Designing a minibinder for a Hexamita inflata HEAT repeat domain-containing protein

Target, a HEAT repeat domain-containing protein from Hexamita inflata: MKETERSGNWFQDVFKIIKCSQNTYLEGWSGIKQIISESESRVVQCGINALEVYIIRENELDIEVLKQLANNEDNGVRQKVARICVENVGNEKYGQQIKEIIIQMKNGEQNEEVQKILDGVE

Starting binder: SNRERFARFYSAFERGVNGADDISEGQKAILKNAMKDLVNRLVAAVRSTREAKLIIKHLKDYLGQFPPFREPLQ

Co-folded model of the target and the binder:
């Protein structure tokens, strides 16, 4: 496929970041859900960044989306989910549901960096 | 102001694109136009300084992985 042919040229990646940002920061939850359906971890992480913004902007969080991301195969995605959960576990509206996600992740997580974040040592 | 924050971010992005020597002028225009549109729409959409700073931080973190933007987005 084109992965080996894409090395060394950043134009496509930067354009994807701009489009991801348009689809998430500006299109609301439908945009975030669309981006998360992508398999590429960098694109998924862009969608995760928008979740943080929506917590600040609206005090709104799609708990089901966060649960889905907590099971992502890429530990970079799971690290970002863990950080968001730990940073927001005190949220009055979502704190209990976030706590449940943290517990779920602790039960299954094998990656040491994710484990450190969930345990609060990082 | 948030308009000024996004304007400074855009100017830094533009400098990175203009300084690149490994993409065409057409590709530079595509990136600059897309980012300008994004920035203008973000200025209209953000509701707080905290929100604007977070969005800019995320964009800088992602873009800073690529050599053209490592210094300009500091």
């Amino acid at each position: 496929m084109k992965e080996t042919e894409r090395s060394g040229n950043w134009f496509q990646d930067v354009f994807k970041i701009i489009k991801c940002s348009q689809n998430t920061y500006l299109e609301g939850w439908s945009g975030i859900k669309q981006i998360i359906s992508e398999s590429e971890s960098r694109v998924v992480q862009c969608g995760i960044n928008a979740l943080e913004v929506y917590i600040i902007r609206e005090n709104e969080l799609d708990i089901e989306v966060l649960k889905q991301l907590a099971n992502n195969e890429d530990n970079g995605v799971r690290q970002k989910v863990a950080r968001i959960c730990v940073e927001n576990v005190g949220n009055e509206k979502y704190g209990q549901q976030i706590k449940e996600i943290i517990i779920q992740m602790k039960n299954g997580e094998q990656n040491e960096e994710v484990q450190k974040i969930l345990d609060g040592v990082e | 102001s948030n308009r000024e924050r996004f304007a400074r971010f855009y100017s830094a992005f533009e400098r990175g694109v203009n300084g690149a020597d490994d993409i065409s002028e057409g590709q530079k225009a595509i990136l600059k136009n897309a980012m300008k549109d994004l920035v203008n729409r973000l200025v209209a959409a953000v509701r707080s300084t905290r929100e604007a700073k977070l969005i800019i931080k995320h964009l800088k973190d992602y873009l800073g992985q690529f050599p053209p933007f490592r210094e300009p987005l500091q």

All structures and outcomes here are computed, not measured, and real binding may differ.

Step 1. Q: What does Ile30→Glu do in the binder's second helix? A: Predicted affinity is about level with the parent sequence, meaning the best design so far. Ile30 rests against the target's Phe11 and Phe15, while glutamate keeps only Phe11. The swap is not retained.

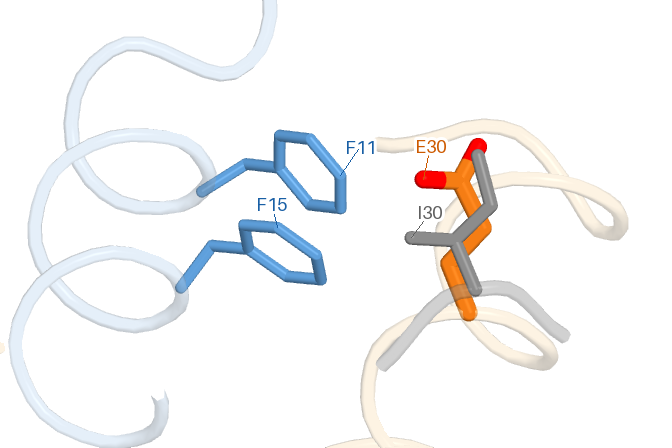
Binder Ile30→Glu beside target Phe11 and Phe15, with the old side chain gray, the new one orange and target residues blue. Here and below, any dashes link polar atoms that lie close in one sampled model; only those that persist from model to model count as bonds in the text.

Step 2. Q: What about Ile30→Leu? A: The prediction is again essentially unchanged, so the parent sequence stays. Leucine only grazes the target's Phe11 and Phe15, suggesting that close packing here matters little.

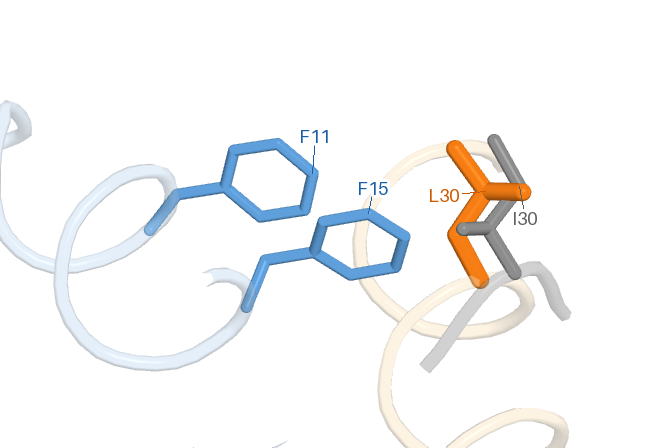
Binder Ile30→Leu with target Phe11 and Phe15.

Step 3. Q: How does Ile30→Glu + Asp37→Thr fare in that helix? A: The predicted effect is neutral, and neither swap is kept. Glu30 again misses the target's Phe15, and Thr37 drops aspartate's hydrogen bond to target Gln22. That bond appears dispensable.

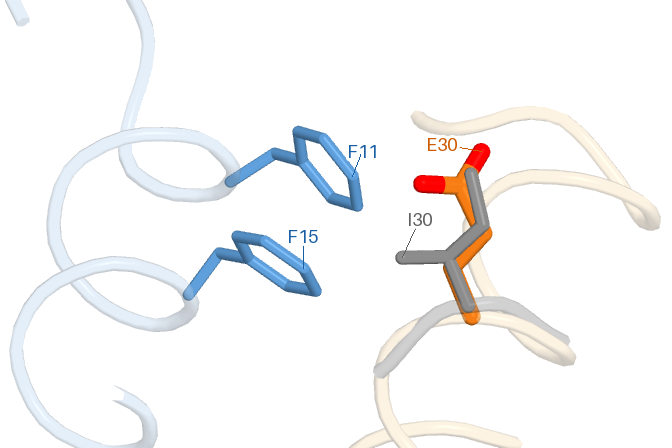
Binder Ile30→Glu near target Phe11 and Phe15.

Step 4. Q: What follows from Leu31→Val + Pro68→Ser, in helices 2 and 4? A: The pair is predicted to stabilize the complex and enters the parent sequence. Leu31 touches the target's Trp10, Phe11, Val14 and Phe15, whereas the smaller valine reaches only the first two. Ser68 merely brushes target Trp10, against which proline packs. These thinner contacts do not explain the gain, and neither swap can be credited alone.

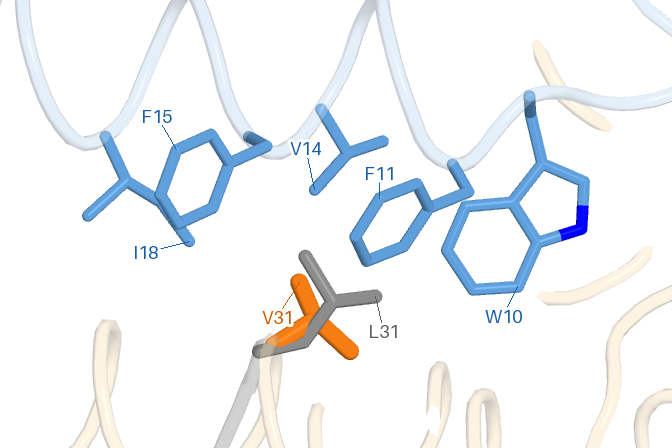
Binder Leu31→Val among target Trp10, Phe11, Val14, Phe15 and Ile18.

Step 5. Q: What is the effect of Phe13→Arg in helix 1? A: Predicted affinity decreases sharply, and the swap is discarded. Phe13 leans on the target's Val14, but arginine finds no lasting partner. Binder Leu63 also leaves Val14, while binder Tyr62 gains backbone hydrogen bonds to target Gln45 and Cys46. The interface seems to shift, though the contacts leave the size of the drop unexplained.

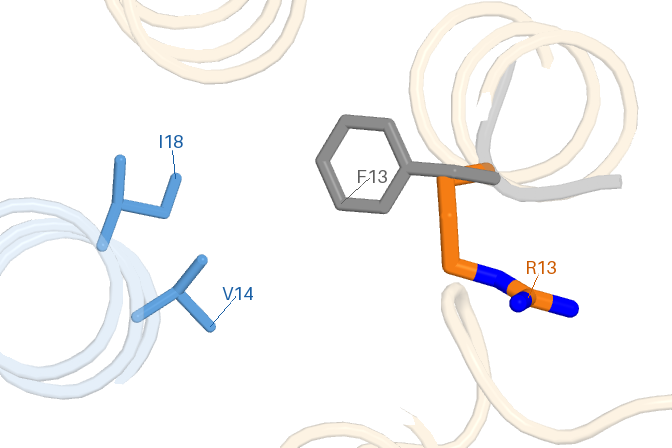
Binder Phe13→Arg with target Val14 and Ile18.

Step 6. Q: How does Ala20→Val + Leu42→Met compare, in a loop and helix 2? A: It comes out behind in the prediction and is set aside. Val20 meets the target's Trp10 as alanine does. Met42 keeps target Tyr25 but loses Leu26, and binder Leu63 slips off target Val14. Poorer hydrophobic packing may be responsible, despite new hydrogen bonds from helix 3.

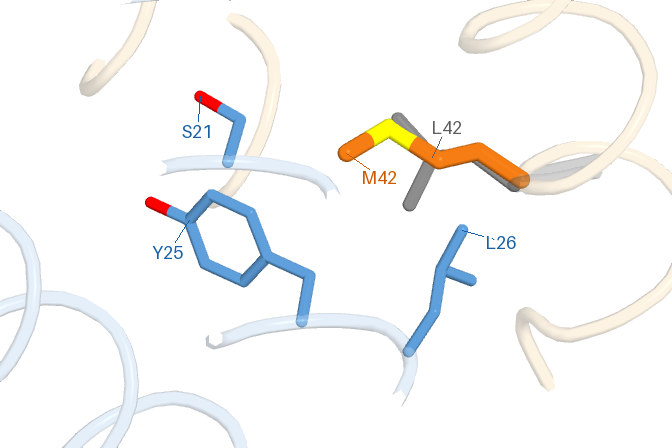
Binder Leu42→Met beside target Ser21, Tyr25 and Leu26.

Step 7. Q: What happens with Ile23→Tyr + Ile55→Phe, in a loop and helix 3? A: This is expected to be a much weaker binder, so both isoleucines stay. Tyr23 keeps the target's Trp10, adding a hydrogen bond to its backbone and contact with Phe11. Phe55 retains target Tyr25 and Val53. Elsewhere, the binder loses contacts with target Val14, Gln22 and Val53, so the bulkier rings may disturb the overall fit.

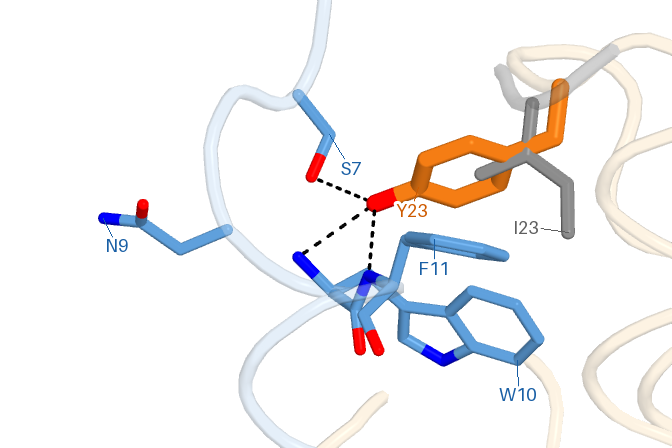
Binder Ile23→Tyr near target Ser7, Asn9, Trp10 and Phe11, with the old binder laid onto the new pose.

Step 8. Q: What does Tyr62→Glu do in helix 3? A: Predicted affinity increases, and Glu62 joins the parent sequence. Tyrosine touches the target's Ile17 and hydrogen-bonds to the Asp13 backbone. Glutamate keeps Ile17 and adds contact with target Cys46, a hydrogen bond to Asn49 and a salt bridge to Lys80. Its carboxylate probably suits these polar partners better than an aromatic ring does.

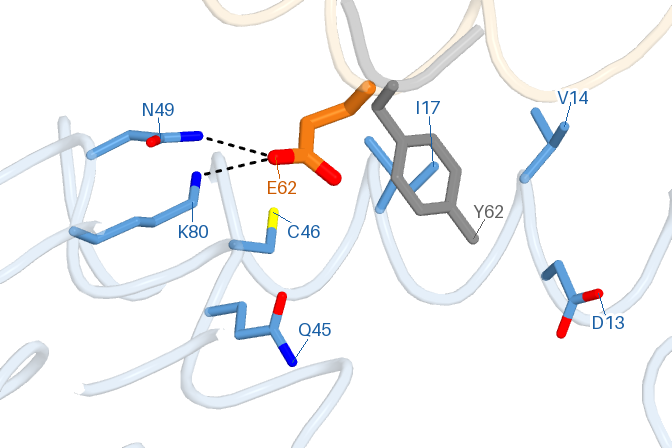
Binder Tyr62→Glu among target Asp13, Ile17, Cys46, Asn49 and Lys80.

Step 9. Q: How does Phe13→Lys fare in helix 1? A: The prediction hardly moves, and phenylalanine stays. Lysine gives up the target's Val14, while binder Phe69 picks it up. Arginine also loses this contact, in an earlier parent sequence, so neither that loss nor positive charge alone explains step 5.

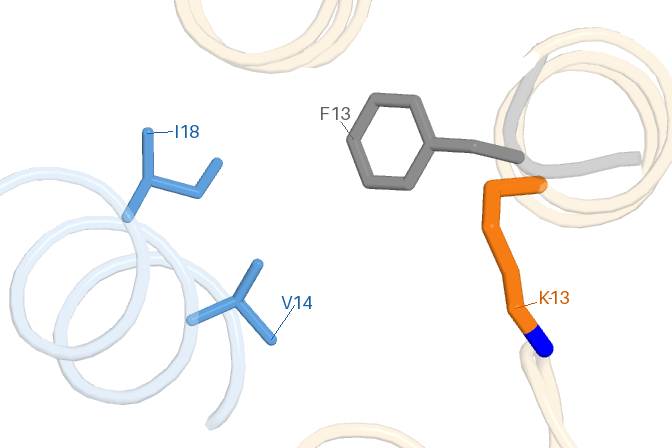
Binder Phe13→Lys with target Val14 and Ile18.

Step 10. Q: What comes of Arg50→Met + Leu59→Thr in helix 3? A: Predicted stability is about the same, and the pair is dropped. Methionine lies against the target's Ile56 as arginine does, suggesting that this contact needs no charge. Thr59 loses only leucine's faint touch on target Ser21.

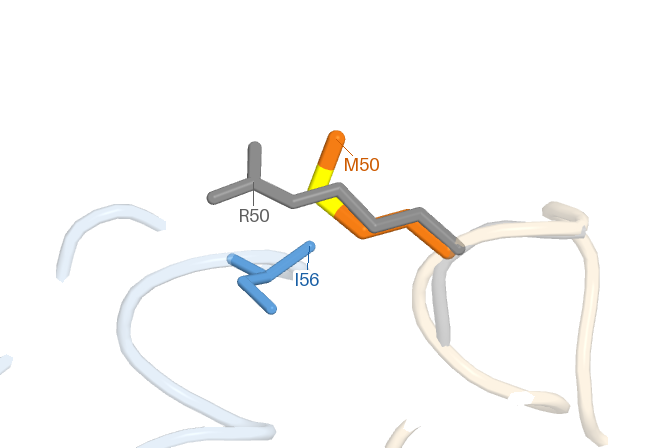
Binder Arg50→Met beside target Ile56.

Step 11. Q: What about Glu62→Tyr + Leu63→His, neighbors in helix 3? A: The predicted effect is strongly negative, and the parent sequence stands. Tyr62 bonds to the target's Cys46 backbone but forfeits the links to Asn49 and Lys80, reversing step 8. The more polar His63 abandons leucine's packing on target Val14. Both losses may contribute.

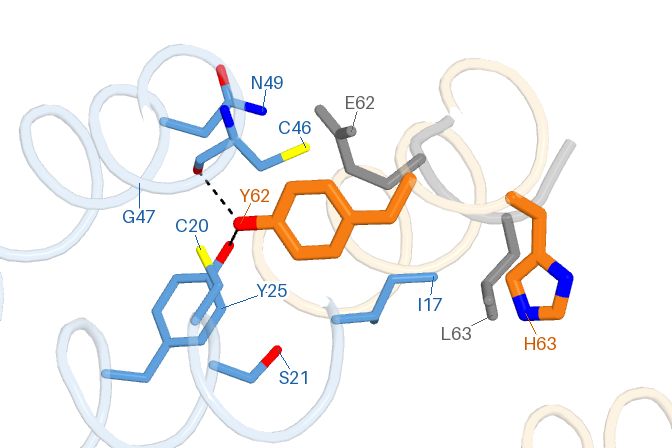
Binder Glu62→Tyr + Leu63→His near target Ile17, Ser21, Tyr25, Cys46 and Asn49.

Step 12. Q: How does Ser48→Thr + Leu63→Met compare, in a loop and helix 3? A: It roughly ties in the prediction and is not adopted. Thr48 loses serine's marginal contact with the target's Ile56. Met63 keeps target Val14 and also reaches Ile17, so another flexible hydrophobic side chain seems acceptable here.

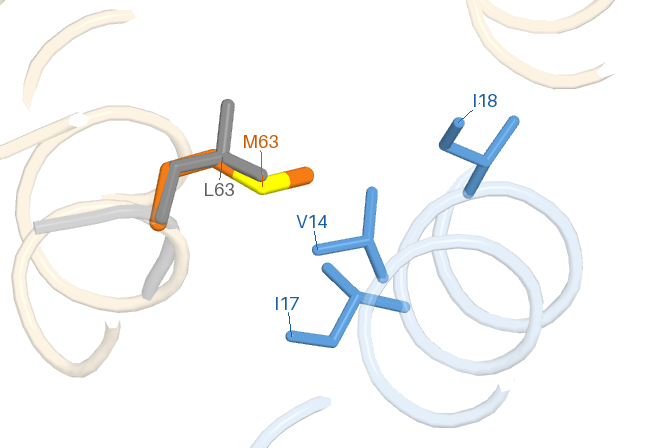
Binder Leu63→Met with target Val14, Ile17 and Ile18.

Step 13. Q: What does Asp37→Ser + Glu51→Gln do in helices 2 and 3? A: Predicted affinity holds steady, and neither swap is carried forward. Ser37 loses the hydrogen bond to the target's Gln22. Gln51 still touches target Arg57, without the salt bridge, and trades Val53 for Ile56. Neither polar link looks essential, perhaps because water competes for such partners.

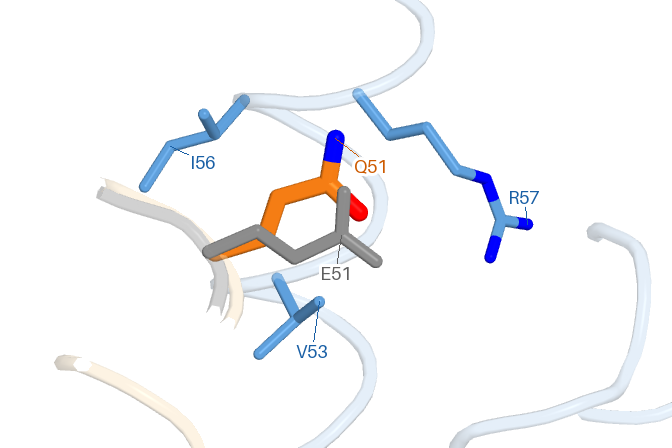
Binder Glu51→Gln beside target Val53, Ile56 and Arg57.

Step 14. Q: What follows from Leu54→Tyr + Glu62→Phe in helix 3? A: The pair is predicted to destabilize the complex and is rejected. Tyr54 keeps leucine's contacts with the target's Glu52 and Val53, adding a hydrogen bond to Glu52. Phe62 lies against target Asp13, Val14 and Ile17, giving up Cys46, Asn49 and Lys80. Losing glutamate's polar links is a plausible cause, though it is not isolated.

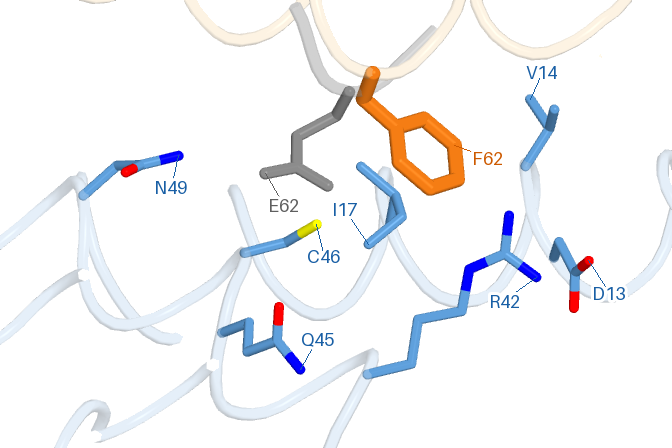
Binder Glu62→Phe among target Asp13, Val14, Ile17, Cys46 and Asn49.

Step 15. Q: How does Asn40→Asp + Ala45→Ser fare in helix 2? A: It comes out ahead in the prediction and becomes the parent sequence. Position 40 has no stable target contact before or after, and Ser45 skims the target's Leu26 and Arg57 just as alanine does. Binder Asp22 loses its hydrogen bond to target Trp10. The contacts offer no explanation for the gain.

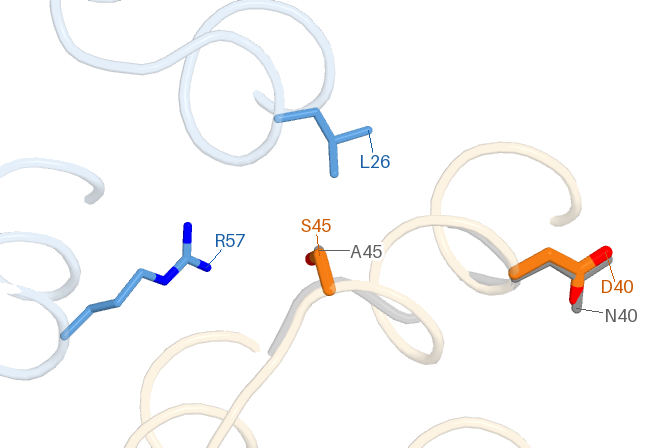
Binder Asn40→Asp + Ala45→Ser with target Leu26 and Arg57.

Step 16. Q: What is the effect of Arg41→Phe + His58→Asn, in helices 2 and 3? A: Predicted affinity decreases steeply, so both swaps are discarded. Phe41 keeps arginine's contact with the target's Leu26 and adds Tyr25. Like histidine, Asn58 touches target Asn49 and hydrogen-bonds to Glu52. With these contacts preserved, the cause is unclear and could lie with either swap.

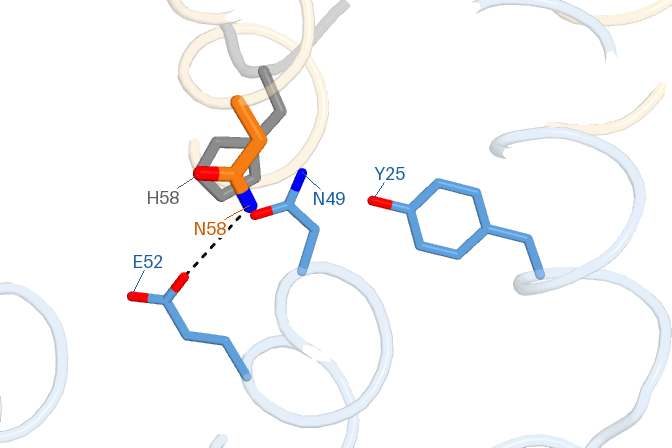
Binder His58→Asn beside target Tyr25, Asn49 and Glu52.

Step 17. Q: What happens with Ile30→Val + Glu62→Gln, in helices 2 and 3? A: A weaker binder is expected, and the parent sequence is unchanged. Val30 still meets the target's Phe11 and Phe15. Gln62 retains target Ile17 but loses Cys46, Asn49 and Lys80. Since position 30 tolerates other swaps and glutamine is close to glutamate in shape, the missing charge is the likelier cause.

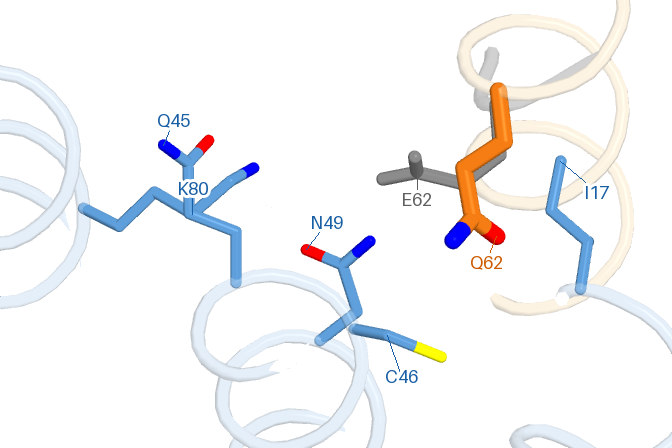
Binder Glu62→Gln among target Ile17, Gln45, Cys46, Asn49 and Lys80.

Step 18. Q: What does Ile23→Thr + Phe66→Ile do in the binder's loops? A: The predicted effect is negative, and neither swap is kept. Thr23 stays on the target's Trp10 and adds a hydrogen bond to it. Phe66 spans target Trp10, Asp13, Val14 and Ile17, but isoleucine reaches only Asp13 and Val14. Reduced coverage of this largely hydrophobic patch may account for the decline.

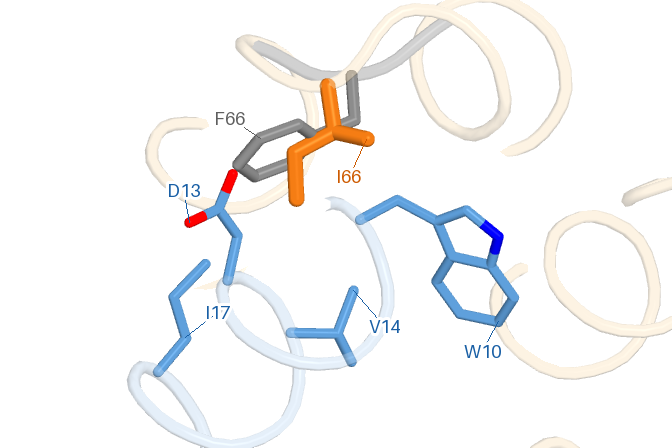
Binder Phe66→Ile with target Trp10, Asp13, Val14 and Ile17.

The best design is the one from step 15, carrying Leu31→Val + Asn40→Asp + Ala45→Ser + Tyr62→Glu + Pro68→Ser. It is expected to be a much stronger binder than the starting design, and its interface is confidently predicted.

Final binder: SNRERFARFYSAFERGVNGADDISEGQKAIVKNAMKDLVDRLVASVRSTREAKLIIKHLKDELGQFPSFREPLQ

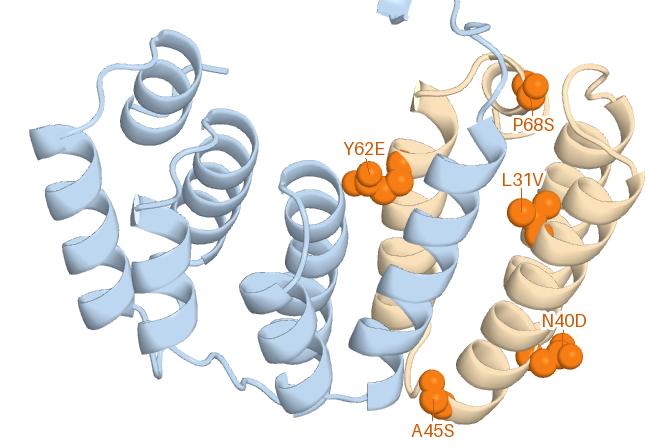
The final complex, with the target pale blue, the binder pale orange and side chains that differ from the start as orange spheres.

So what does this target want? The predictions favor hydrophobic cover for its Trp10, Phe11, Val14 and Ile17, supplied by binder residues including Ile23, Val31, Phe66, Phe69 and leucine or methionine at 63. Binder Leu38, Leu42 and Ile55 extend the packing across target Ile18, Tyr25, Leu26 and Val53. The clearest preference is for glutamate at binder position 62, pairing with target Asn49 and Lys80. Binder positions 30, 37, 50 and 51 appear tolerant, while Val31 with Ser68 and Asp40 with Ser45 are supported only as pairs.

The predictions argue against arginine at binder position 13 and uncharged residues at 62. They also disfavor the binder combinations Val20 with Met42, Tyr23 with Phe55, Phe41 with Asn58, Tyr62 with His63, and Thr23 with Ile66. Several of these add contacts or hydrogen bonds, so an extra interaction alone is a poor guide to predicted affinity.